Side-chain replacements in a nanobody directed at CsoR

The target is CsoR, a bacterial copper-sensing transcriptional repressor. The site is a largely helical surface on which hydrophobic side chains are bordered by charged and polar ones.

Target sequence: MKEPFKQKSLGQFKKAVGMLNKVIKMVDEDLYCMDILQQSLAVNGIIKSANKTILEHHLNSCFKKGMQTNSLKVQQQLIDEVLRIVNKN

Starting nanobody sequence: QVQLQESGGGSVQPGGSLTLSCAASGYTSDINLVGWFRQAPGKENEGVAAILPSSGFATYADSVKGRFTISRDNAKDTVYLRMNSLKPEDTAIYYCASLTVDLEAKTAGIYWGQGTQVTVSS

Structure prediction before any mutation:
């Protein structure tokens, strides 16, 4: 994975790990459930942002390569791959 | 849904300069990658430059590095291709293209403009 995408995605995942460890601790200590949920939702938001960063890197590589040949088959394969990922998210 | 409008093409002499514009409408995407492609008579389409407007990250074909600059104006939803030191082999129809992804709507598409002619001849 190339910069700037690698550095950004690593930072996002490292932040998510730190916050998730905090969530685990909050559950273990029986803190207020709505505070736990708020933190859990924040972790989910960071993971979604990291997924977007990774997808941007992939699309930048595939767009440059696939569009150079002007192949409709290659373009459709790219769109199908993207739709599979987007539909799982 | 996304519509791209190229402008700025024309005729110039070798060594001249042109700036192409790609104005976009209908953007609803979380991810938008915009590029310039060109097709010379009797040749296959080739990628010239691409930009990720959110970050400004840009890439170039080796044949245009140091001569062409891709840029964006996000307030106008417009991407530019500044072409300097133009050569006869740069003569082609130039197309703006966009790959867009909307994570919430779960849609993706590739959109092409109509093309603008660039002619470099003495």
């Amino acid at each position: 994975m190339k910069e700037p995408f690698k550095q950004k995605s690593l930072g996002q995942f490292k932040k998510a790990v730190g916050m998730l460890n905090k969530v685990i601790k909050m559950v273990d200590e029986d803190l207020y459930c709505m505070d736990i949920l708020q933190q859990s939702l924040a972790v989910n938001g960071i993971i979604k942002s990291a997924n977007k960063t990774i997808l941007e890197h992939h699309l930048n590589s595939c767009f440059k390569k696939g569009m150079q040949t002007n192949s409709l088959k290659v373009q459709q394969q790219l769109i199908d791959e993207v739709l599979r990922i987007v539909n799982k998210n | 849904q996304v519509q791209l409008q190229e402008s700025g093409g024309g005729s110039v002499q070798p060594g001249g300069s042109l700036t192409l514009s790609c104005a976009a409408s209908g953007y609803t995407s979380d991810i938008n990658l915009v590029g310039w492609f060109r097709q010379a008579p009797g040749k296959e389409n080739e990628g010239v430059a691409a930009i990720l407007p959110s970050s400004g990250f840009a890439t170039y074909a080796d044949s245009v590095k140091g001569r062409f600059t891709i840029s964006r104006d996000n307030a106008k939803d417009t991407v530019y291709l500044r072409m300097n030191s133009l050569k006869p082999e740069d003569t082609a129809i130039y197309y703006c293209a966009s790959l867009t992804v909307d994570l919430e709507a779960k849609t993706a598409g590739i959109y092409w403009g109509q093309g603008t002619q660039v002619t470099v001849s003495s």

Numbering is sequential along each chain and follows no antibody scheme. All structures and binding effects described here come from computation rather than experiment.

In the starting design, the binder's CDR1 lies against target K52, L55, E56, L59 and F63, while CDR2 reaches P4, F5 and N60. CDR3 covers the target's hydrophobic residues from L78 to V86, and framework residues sit near M67. Each mutant is built on and compared with the baseline, the best design so far.

The first mutant changes I to V at position 31 and F to M at position 57, and predicted binding is about the same. In CDR1, V31 touches target K52, L55 and E56 as isoleucine does. In CDR2, M57 keeps target P4 and F5 but loses N60. Similar hydrophobic side chains appear to do much the same job, and neither replacement is kept.

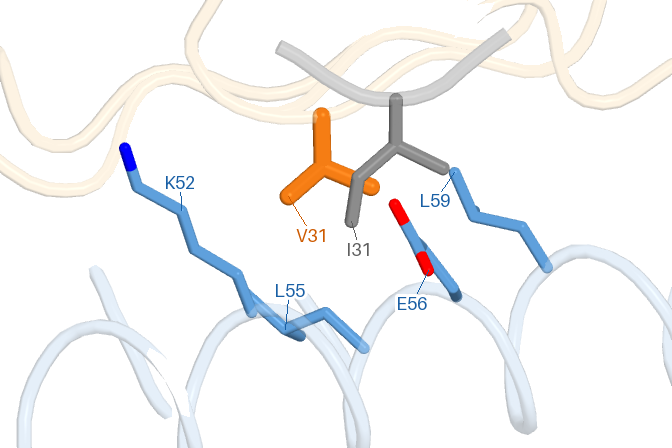
I to V at position 31 beside target K52, L55, E56 and L59, with the old side chain gray, the new one orange and the target's residues blue. Here and below, any dashes link polar atoms that lie close in one sampled model; some don't hold up in repeat predictions, and the text doesn't count them.

Replacing L with F at position 52 and L with M at position 103 is predicted to strengthen binding. In CDR2, F52 stays against target E56 and exchanges F5 for N60. In CDR3, M103 keeps target K52 and moves from V86 to N89, to which its backbone forms a hydrogen bond. Binder T59 also gains a hydrogen bond to target N60. These polar contacts may explain the gain, though neither replacement is isolated. Both enter the baseline.

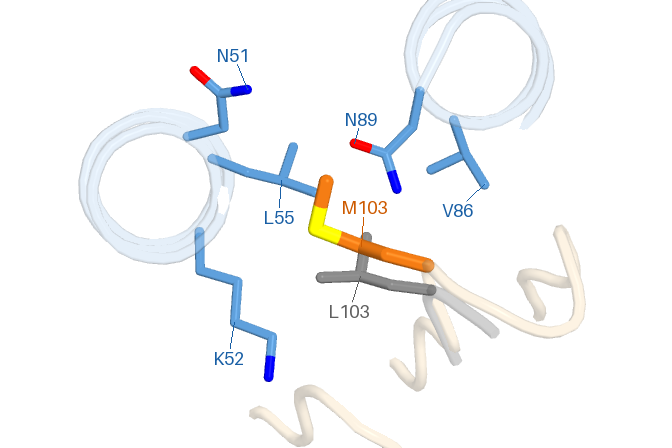
L to M at position 103, with target K52, V86 and N89.

With I to W at position 31 and V to Y at position 101, the modelled interaction gets much weaker. In the baseline, I31 rests on target K52, L55 and E56, and V101 in CDR3 on L55 and V82. The mutant cannot be placed reliably, perhaps because one or both rings are too bulky for these spaces. It is set aside.

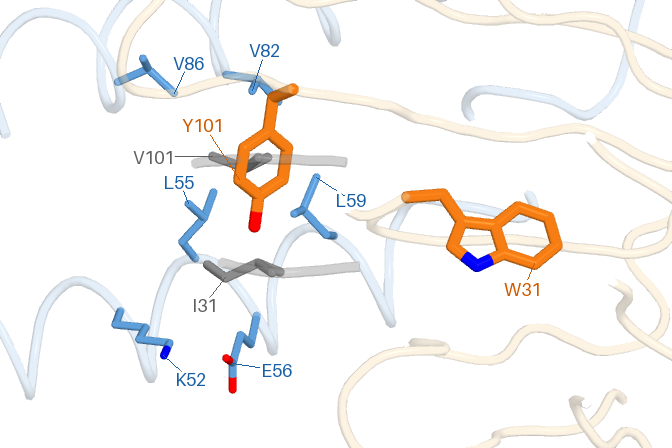
I to W at position 31 and V to Y at position 101, with target K52, L55, E56 and V82.

A single replacement, L to F at position 33, makes the modelled interaction stronger. This CDR1 leucine touches only target L59 in the baseline, whereas phenylalanine also reaches N60 and F63. The larger ring probably covers the helix more fully, outweighing the loss of binder T59's hydrogen bond to target N60. F33 is carried forward.

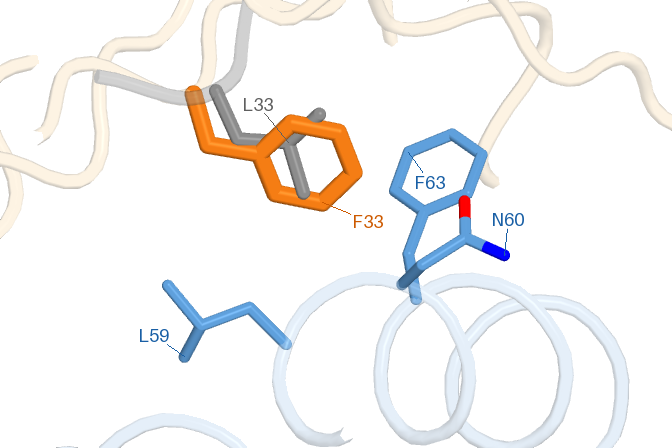
L to F at position 33, with target L59, N60 and F63.

The next mutant combines P to L at position 53, L to I at position 99 and I to L at position 110, and is predicted to bind more strongly. Position 53 in CDR2 has no lasting target contact in either form. In CDR3, I99 keeps target L59 but loses L78 and I79, while L110 retains Q75 and I79. Binder T59 regains its hydrogen bond to target N60, and binder D30 loses its backbone bond to target K52. These contacts do not clearly explain the gain. All three replacements join the baseline.

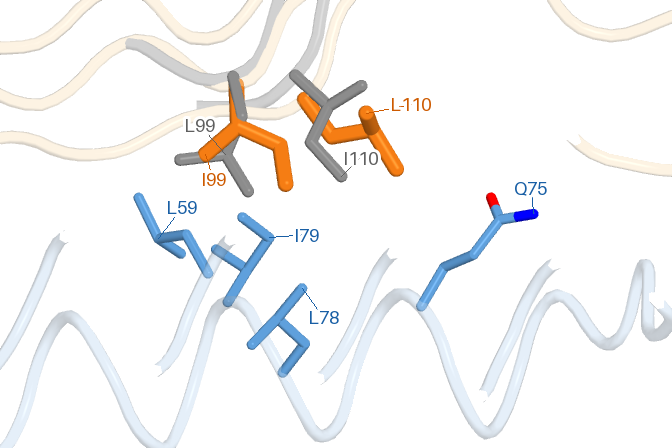
L to I at position 99 and I to L at position 110, with target L59, Q75, L78 and I79.

Changing F to I at position 33 and E to Y at position 104 is predicted to weaken binding. I33 holds target F63 but no longer reaches L59 or N60. In CDR3, E104 forms a salt bridge with target K48, whereas the uncharged tyrosine finds no stable partner. Either loss could account for the decline, and the baseline stands.

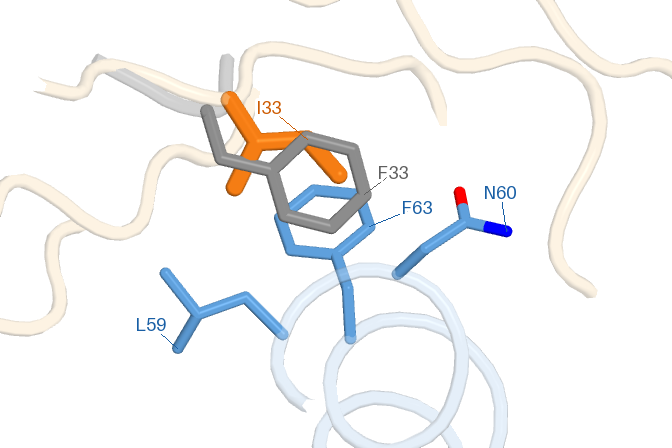
F to I at position 33, with target L59, N60 and F63.

I to K at position 99, together with A to T at position 108, greatly weakens the modelled interaction. The original CDR3 residues lie on target L59 and L83, respectively, and the mutant has no dependable binding orientation. Burying a charge against leucine is a plausible cause, although threonine may also crowd its neighbours. Neither is kept.

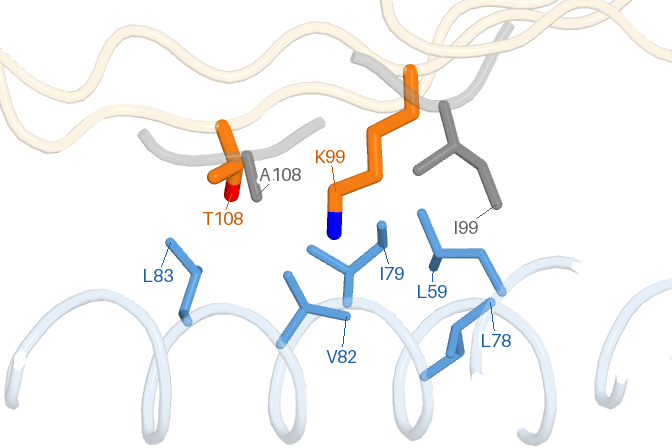
I to K at position 99 and A to T at position 108, drawn on the baseline's pose with target L59, L78, I79, V82 and L83.

When S changes to G at position 29 and F to Q at position 33, the modelled interaction gets stronger. Position 29 in CDR1 makes no persistent target contact before or after. Q33 gives up the ring's contacts with target N60 and F63, stays against L59, and forms hydrogen bonds to the L59 backbone and to Q68. Binder L110 and W112 also come to rest on target Q68. The amide seems to satisfy polar groups that a ring cannot, though glycine may contribute through loop shape. This mutant becomes the baseline.

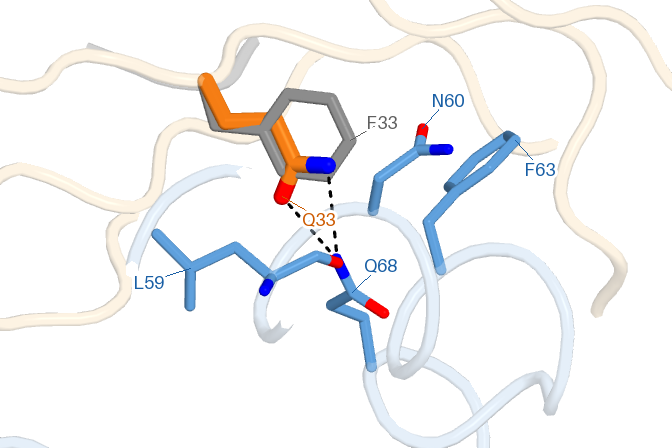
F to Q at position 33, with target L59, N60, F63 and Q68.

Two CDR2 replacements, S to T at position 54 and T to N at position 59, are predicted to weaken binding greatly. S54 only grazes target K52 and E56, and T54 has no lasting contact. N59 keeps the hydrogen bond to target N60 and the contact with K64 but loses F63, possibly for want of threonine's methyl group. Hydrogen bonds from binder Q33 to target L59 and from binder N45 to target T69 also disappear. The baseline is unchanged.

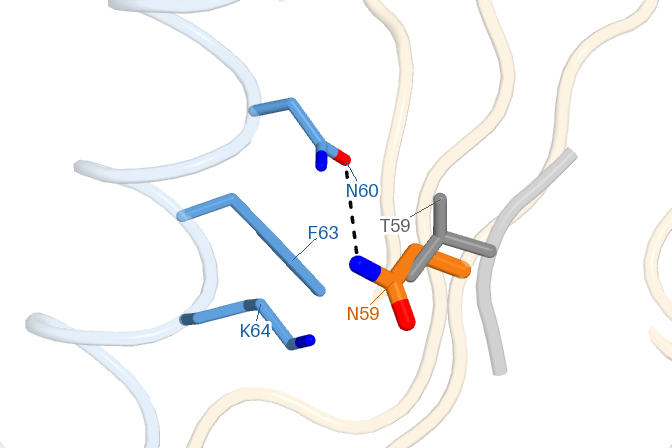
T to N at position 59, with target N60, F63 and K64.

For T to R at position 59 with V to G at position 101, predicted binding is far weaker, and the mutant is dropped. No reliable complex emerges, so only the old contacts offer clues. Arginine would put a long, positive side chain where threonine fits among target N60, F63 and the positive K64. Glycine would remove the side chain that covers target V82.

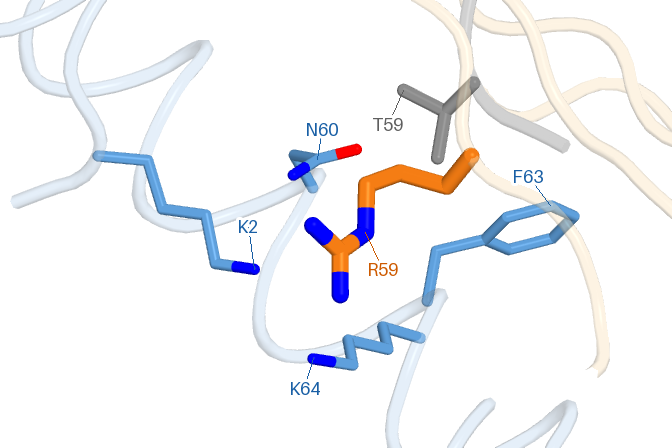
T to R at position 59, with target K2, N60, F63 and K64.

A mutant carrying I to R at position 31, Q to M at position 33 and A to G at position 50 has a much weaker modelled interaction. Its position on the target is uncertain. Arginine would bring charge to isoleucine's place beside target L55, methionine cannot reproduce glutamine's hydrogen bonds, and glycine lacks the CDR2 methyl group that touches target F63. Any of these could matter, and none is retained.

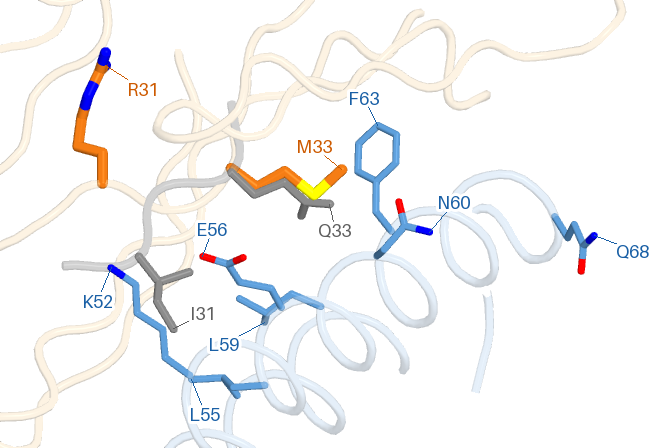
I to R at position 31 and Q to M at position 33, with target K52, L55, E56, L59 and Q68.

Combining T to V at position 59, E to Q at position 104 and L to M at position 110 is predicted to weaken binding sharply. V59 still touches target N60, F63 and K64 but has no hydroxyl to bond with N60. Neutral Q104 loses the salt bridge to target K48, and M110 keeps target Q75 and I79 but loses Q68. Binder Q33 also separates from target L59. Similar shape apparently does not make up for lost polar pairing, and the baseline stays.

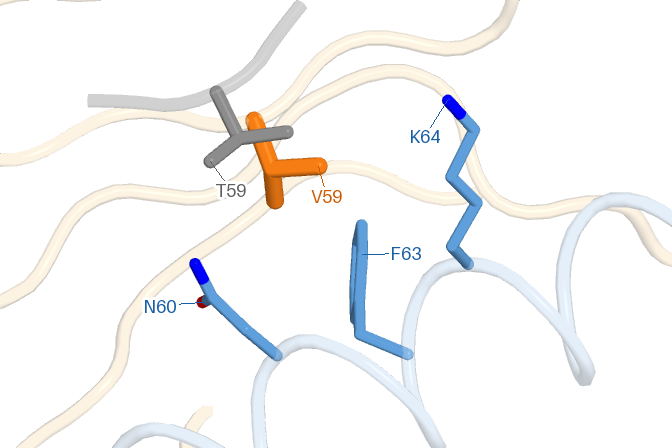
T to V at position 59, with target N60, F63 and K64.

With K to N at position 106 and L to S at position 110, both in CDR3, the modelled interaction gets far weaker. N106 touches target V86 and N87 just as lysine does. The small, polar S110 keeps target I79 but loses Q68 and Q75, and framework residues F37 and N45 lose contacts with target T69. This points toward position 110 without isolating it. The mutant is discarded.

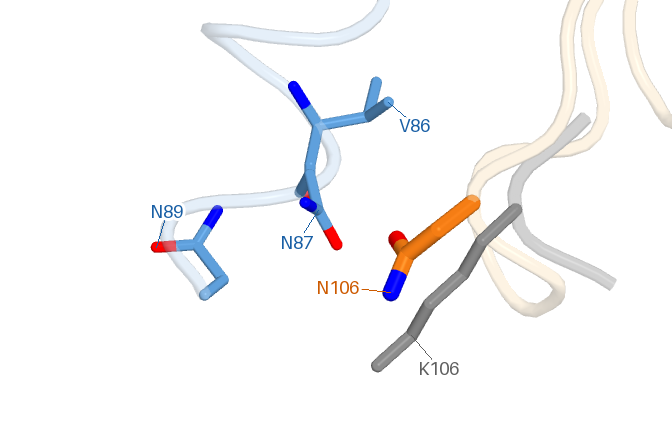
K to N at position 106, with target V86, N87 and N89.

Replacing I with H at position 99 and V with N at position 101 causes a large drop in predicted binding. In the baseline, I99 sits among target L59, Q68 and L78, and V101 lies on V82. The mutant finds no trustworthy placement, which suggests that this mostly hydrophobic patch accepts polar side chains poorly. Both original residues stay.

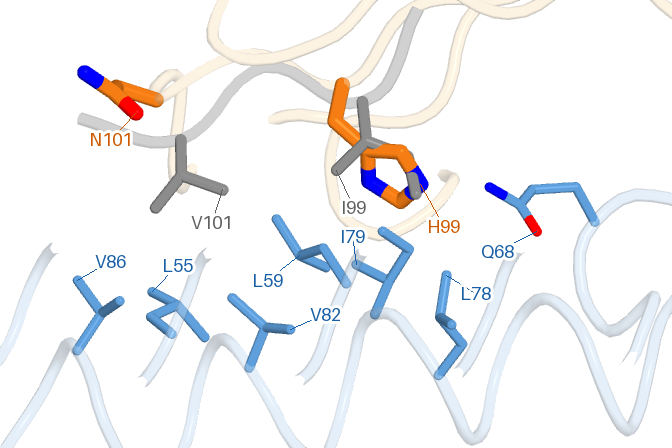
I to H at position 99 and V to N at position 101, drawn on the baseline's pose with target L59, Q68, L78 and V82.

S to K at position 54, paired with D to L at position 102, makes the modelled interaction weaker. K54 loses serine's faint contact with target K52 and E56, while position 102 in CDR3 only brushes target V86 in either form. Binder L110 also slips off target Q68. The contacts explain little here, though lysine may be unwelcome near the positive target K52. The pair is not adopted.

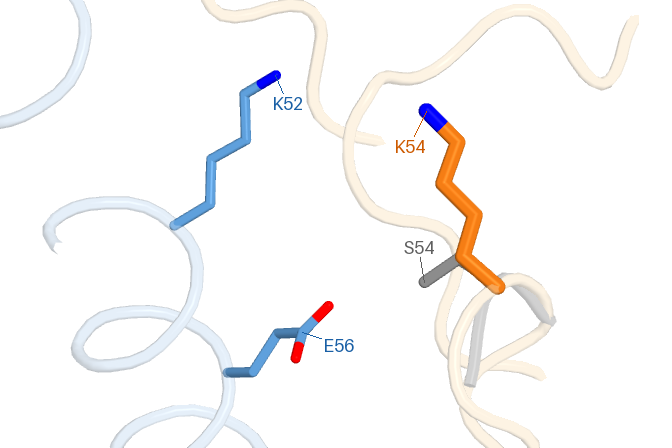
S to K at position 54, with target K52 and E56.

Changing F to D at position 52, again with D to L at position 102, is predicted to weaken binding greatly. Binder F52 spans target F5, E56, L59 and N60, whereas D52 keeps only F5 and puts a negative charge near E56. Binder Q33 shifts its hydrogen bonds from target L59 and Q68 to E56 and N60. L102 still only skims target V86, so lost packing and repulsion at position 52 are the likelier causes. The baseline holds.

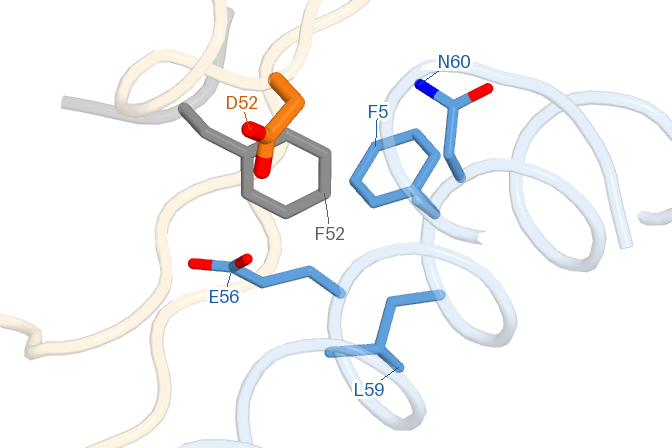
F to D at position 52, with target F5, E56, L59 and N60.

After F to Y at position 57 and T to D at position 107, the modelled interaction is much weaker. Y57 lies on target P4 and F5 as phenylalanine does, and position 107 in CDR3 remains at the fringe of target L83 and V86. Binder Q33 and N45 lose their hydrogen bonds to target L59 and T69, respectively, but the local contacts do not show why. Neither replacement is carried forward.

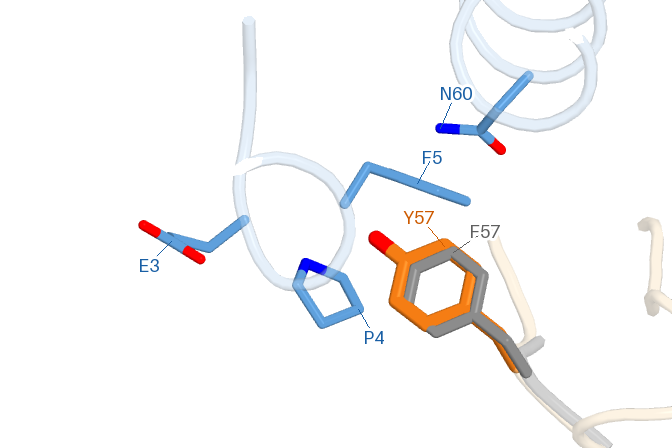
F to Y at position 57, with target E3, P4, F5 and N60.

A mutant with Q to P at position 33, F to D at position 57 and I to T at position 99 is predicted to bind far more weakly. It yields no credible complex and is set aside. Proline cannot supply glutamine's hydrogen bonds, aspartate would swap a ring for a charge beside target P4 and F5, and threonine would offer less hydrophobic surface to target L59 and L78.

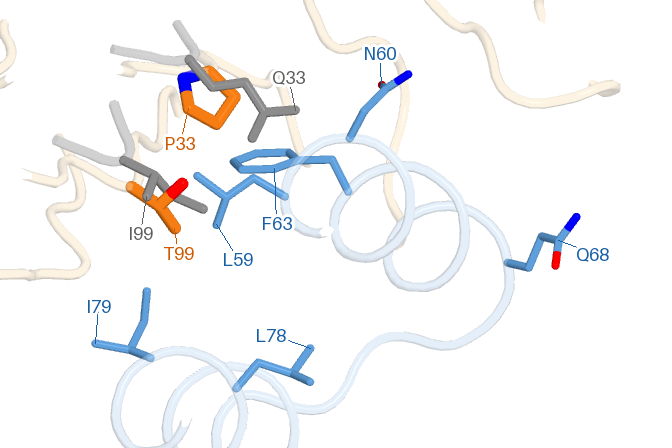
Q to P at position 33 and I to T at position 99, with target L59, F63, Q68 and L78.

The best design overall is the baseline established by S to G at position 29 and F to Q at position 33. It also carries F52, L53, I99, M103 and L110. Its interface is modelled with confidence, and it is predicted to bind far more strongly than the starting design.

Final sequence: QVQLQESGGGSVQPGGSLTLSCAASGYTGDINQVGWFRQAPGKENEGVAAIFLSSGFATYADSVKGRFTISRDNAKDTVYLRMNSLKPEDTAIYYCASITVDMEAKTAGLYWGQGTQVTVSS

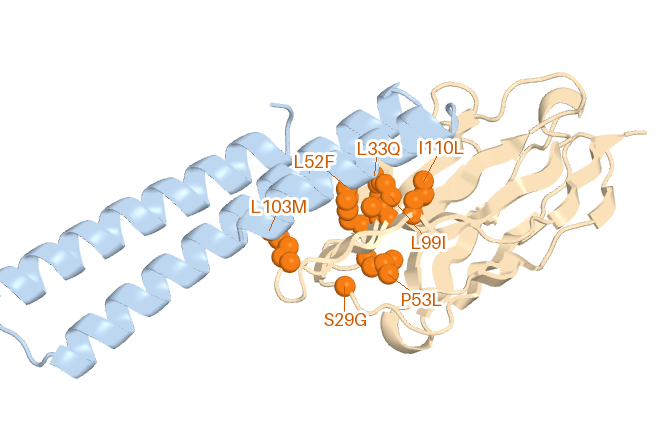
The whole final complex, with the target pale blue, the binder pale orange and the side chains that differ from the start as orange spheres.

Against this target, the predictions favor a closely fitted hydrophobic interface supported by specific polar pairs, although most preferences are inferred from combined replacements. Medium aliphatic side chains suit binder position 31 on target L55, position 99 on L59 and L78, position 101 on V82, and position 110 on Q68, Q75 and I79. Phenylalanine suits binder position 52 across target F5, E56, L59 and N60, and phenylalanine or methionine suits position 57 on P4 and F5.

At binder position 33, phenylalanine is favored over leucine, and glutamine, accompanied by G29, does better still, bonding to the target's L59 backbone and Q68. The favored design also pairs binder T59 with target N60 and F63, E104 with target K48, M103 with target N89, and framework F37 and N45 with target T69. The predictions argue against polar or charged side chains at the aliphatic positions, large rings at 31 and 101 together, an acid near target E56, and replacements at 59 that give up either the hydrogen bond or the packing.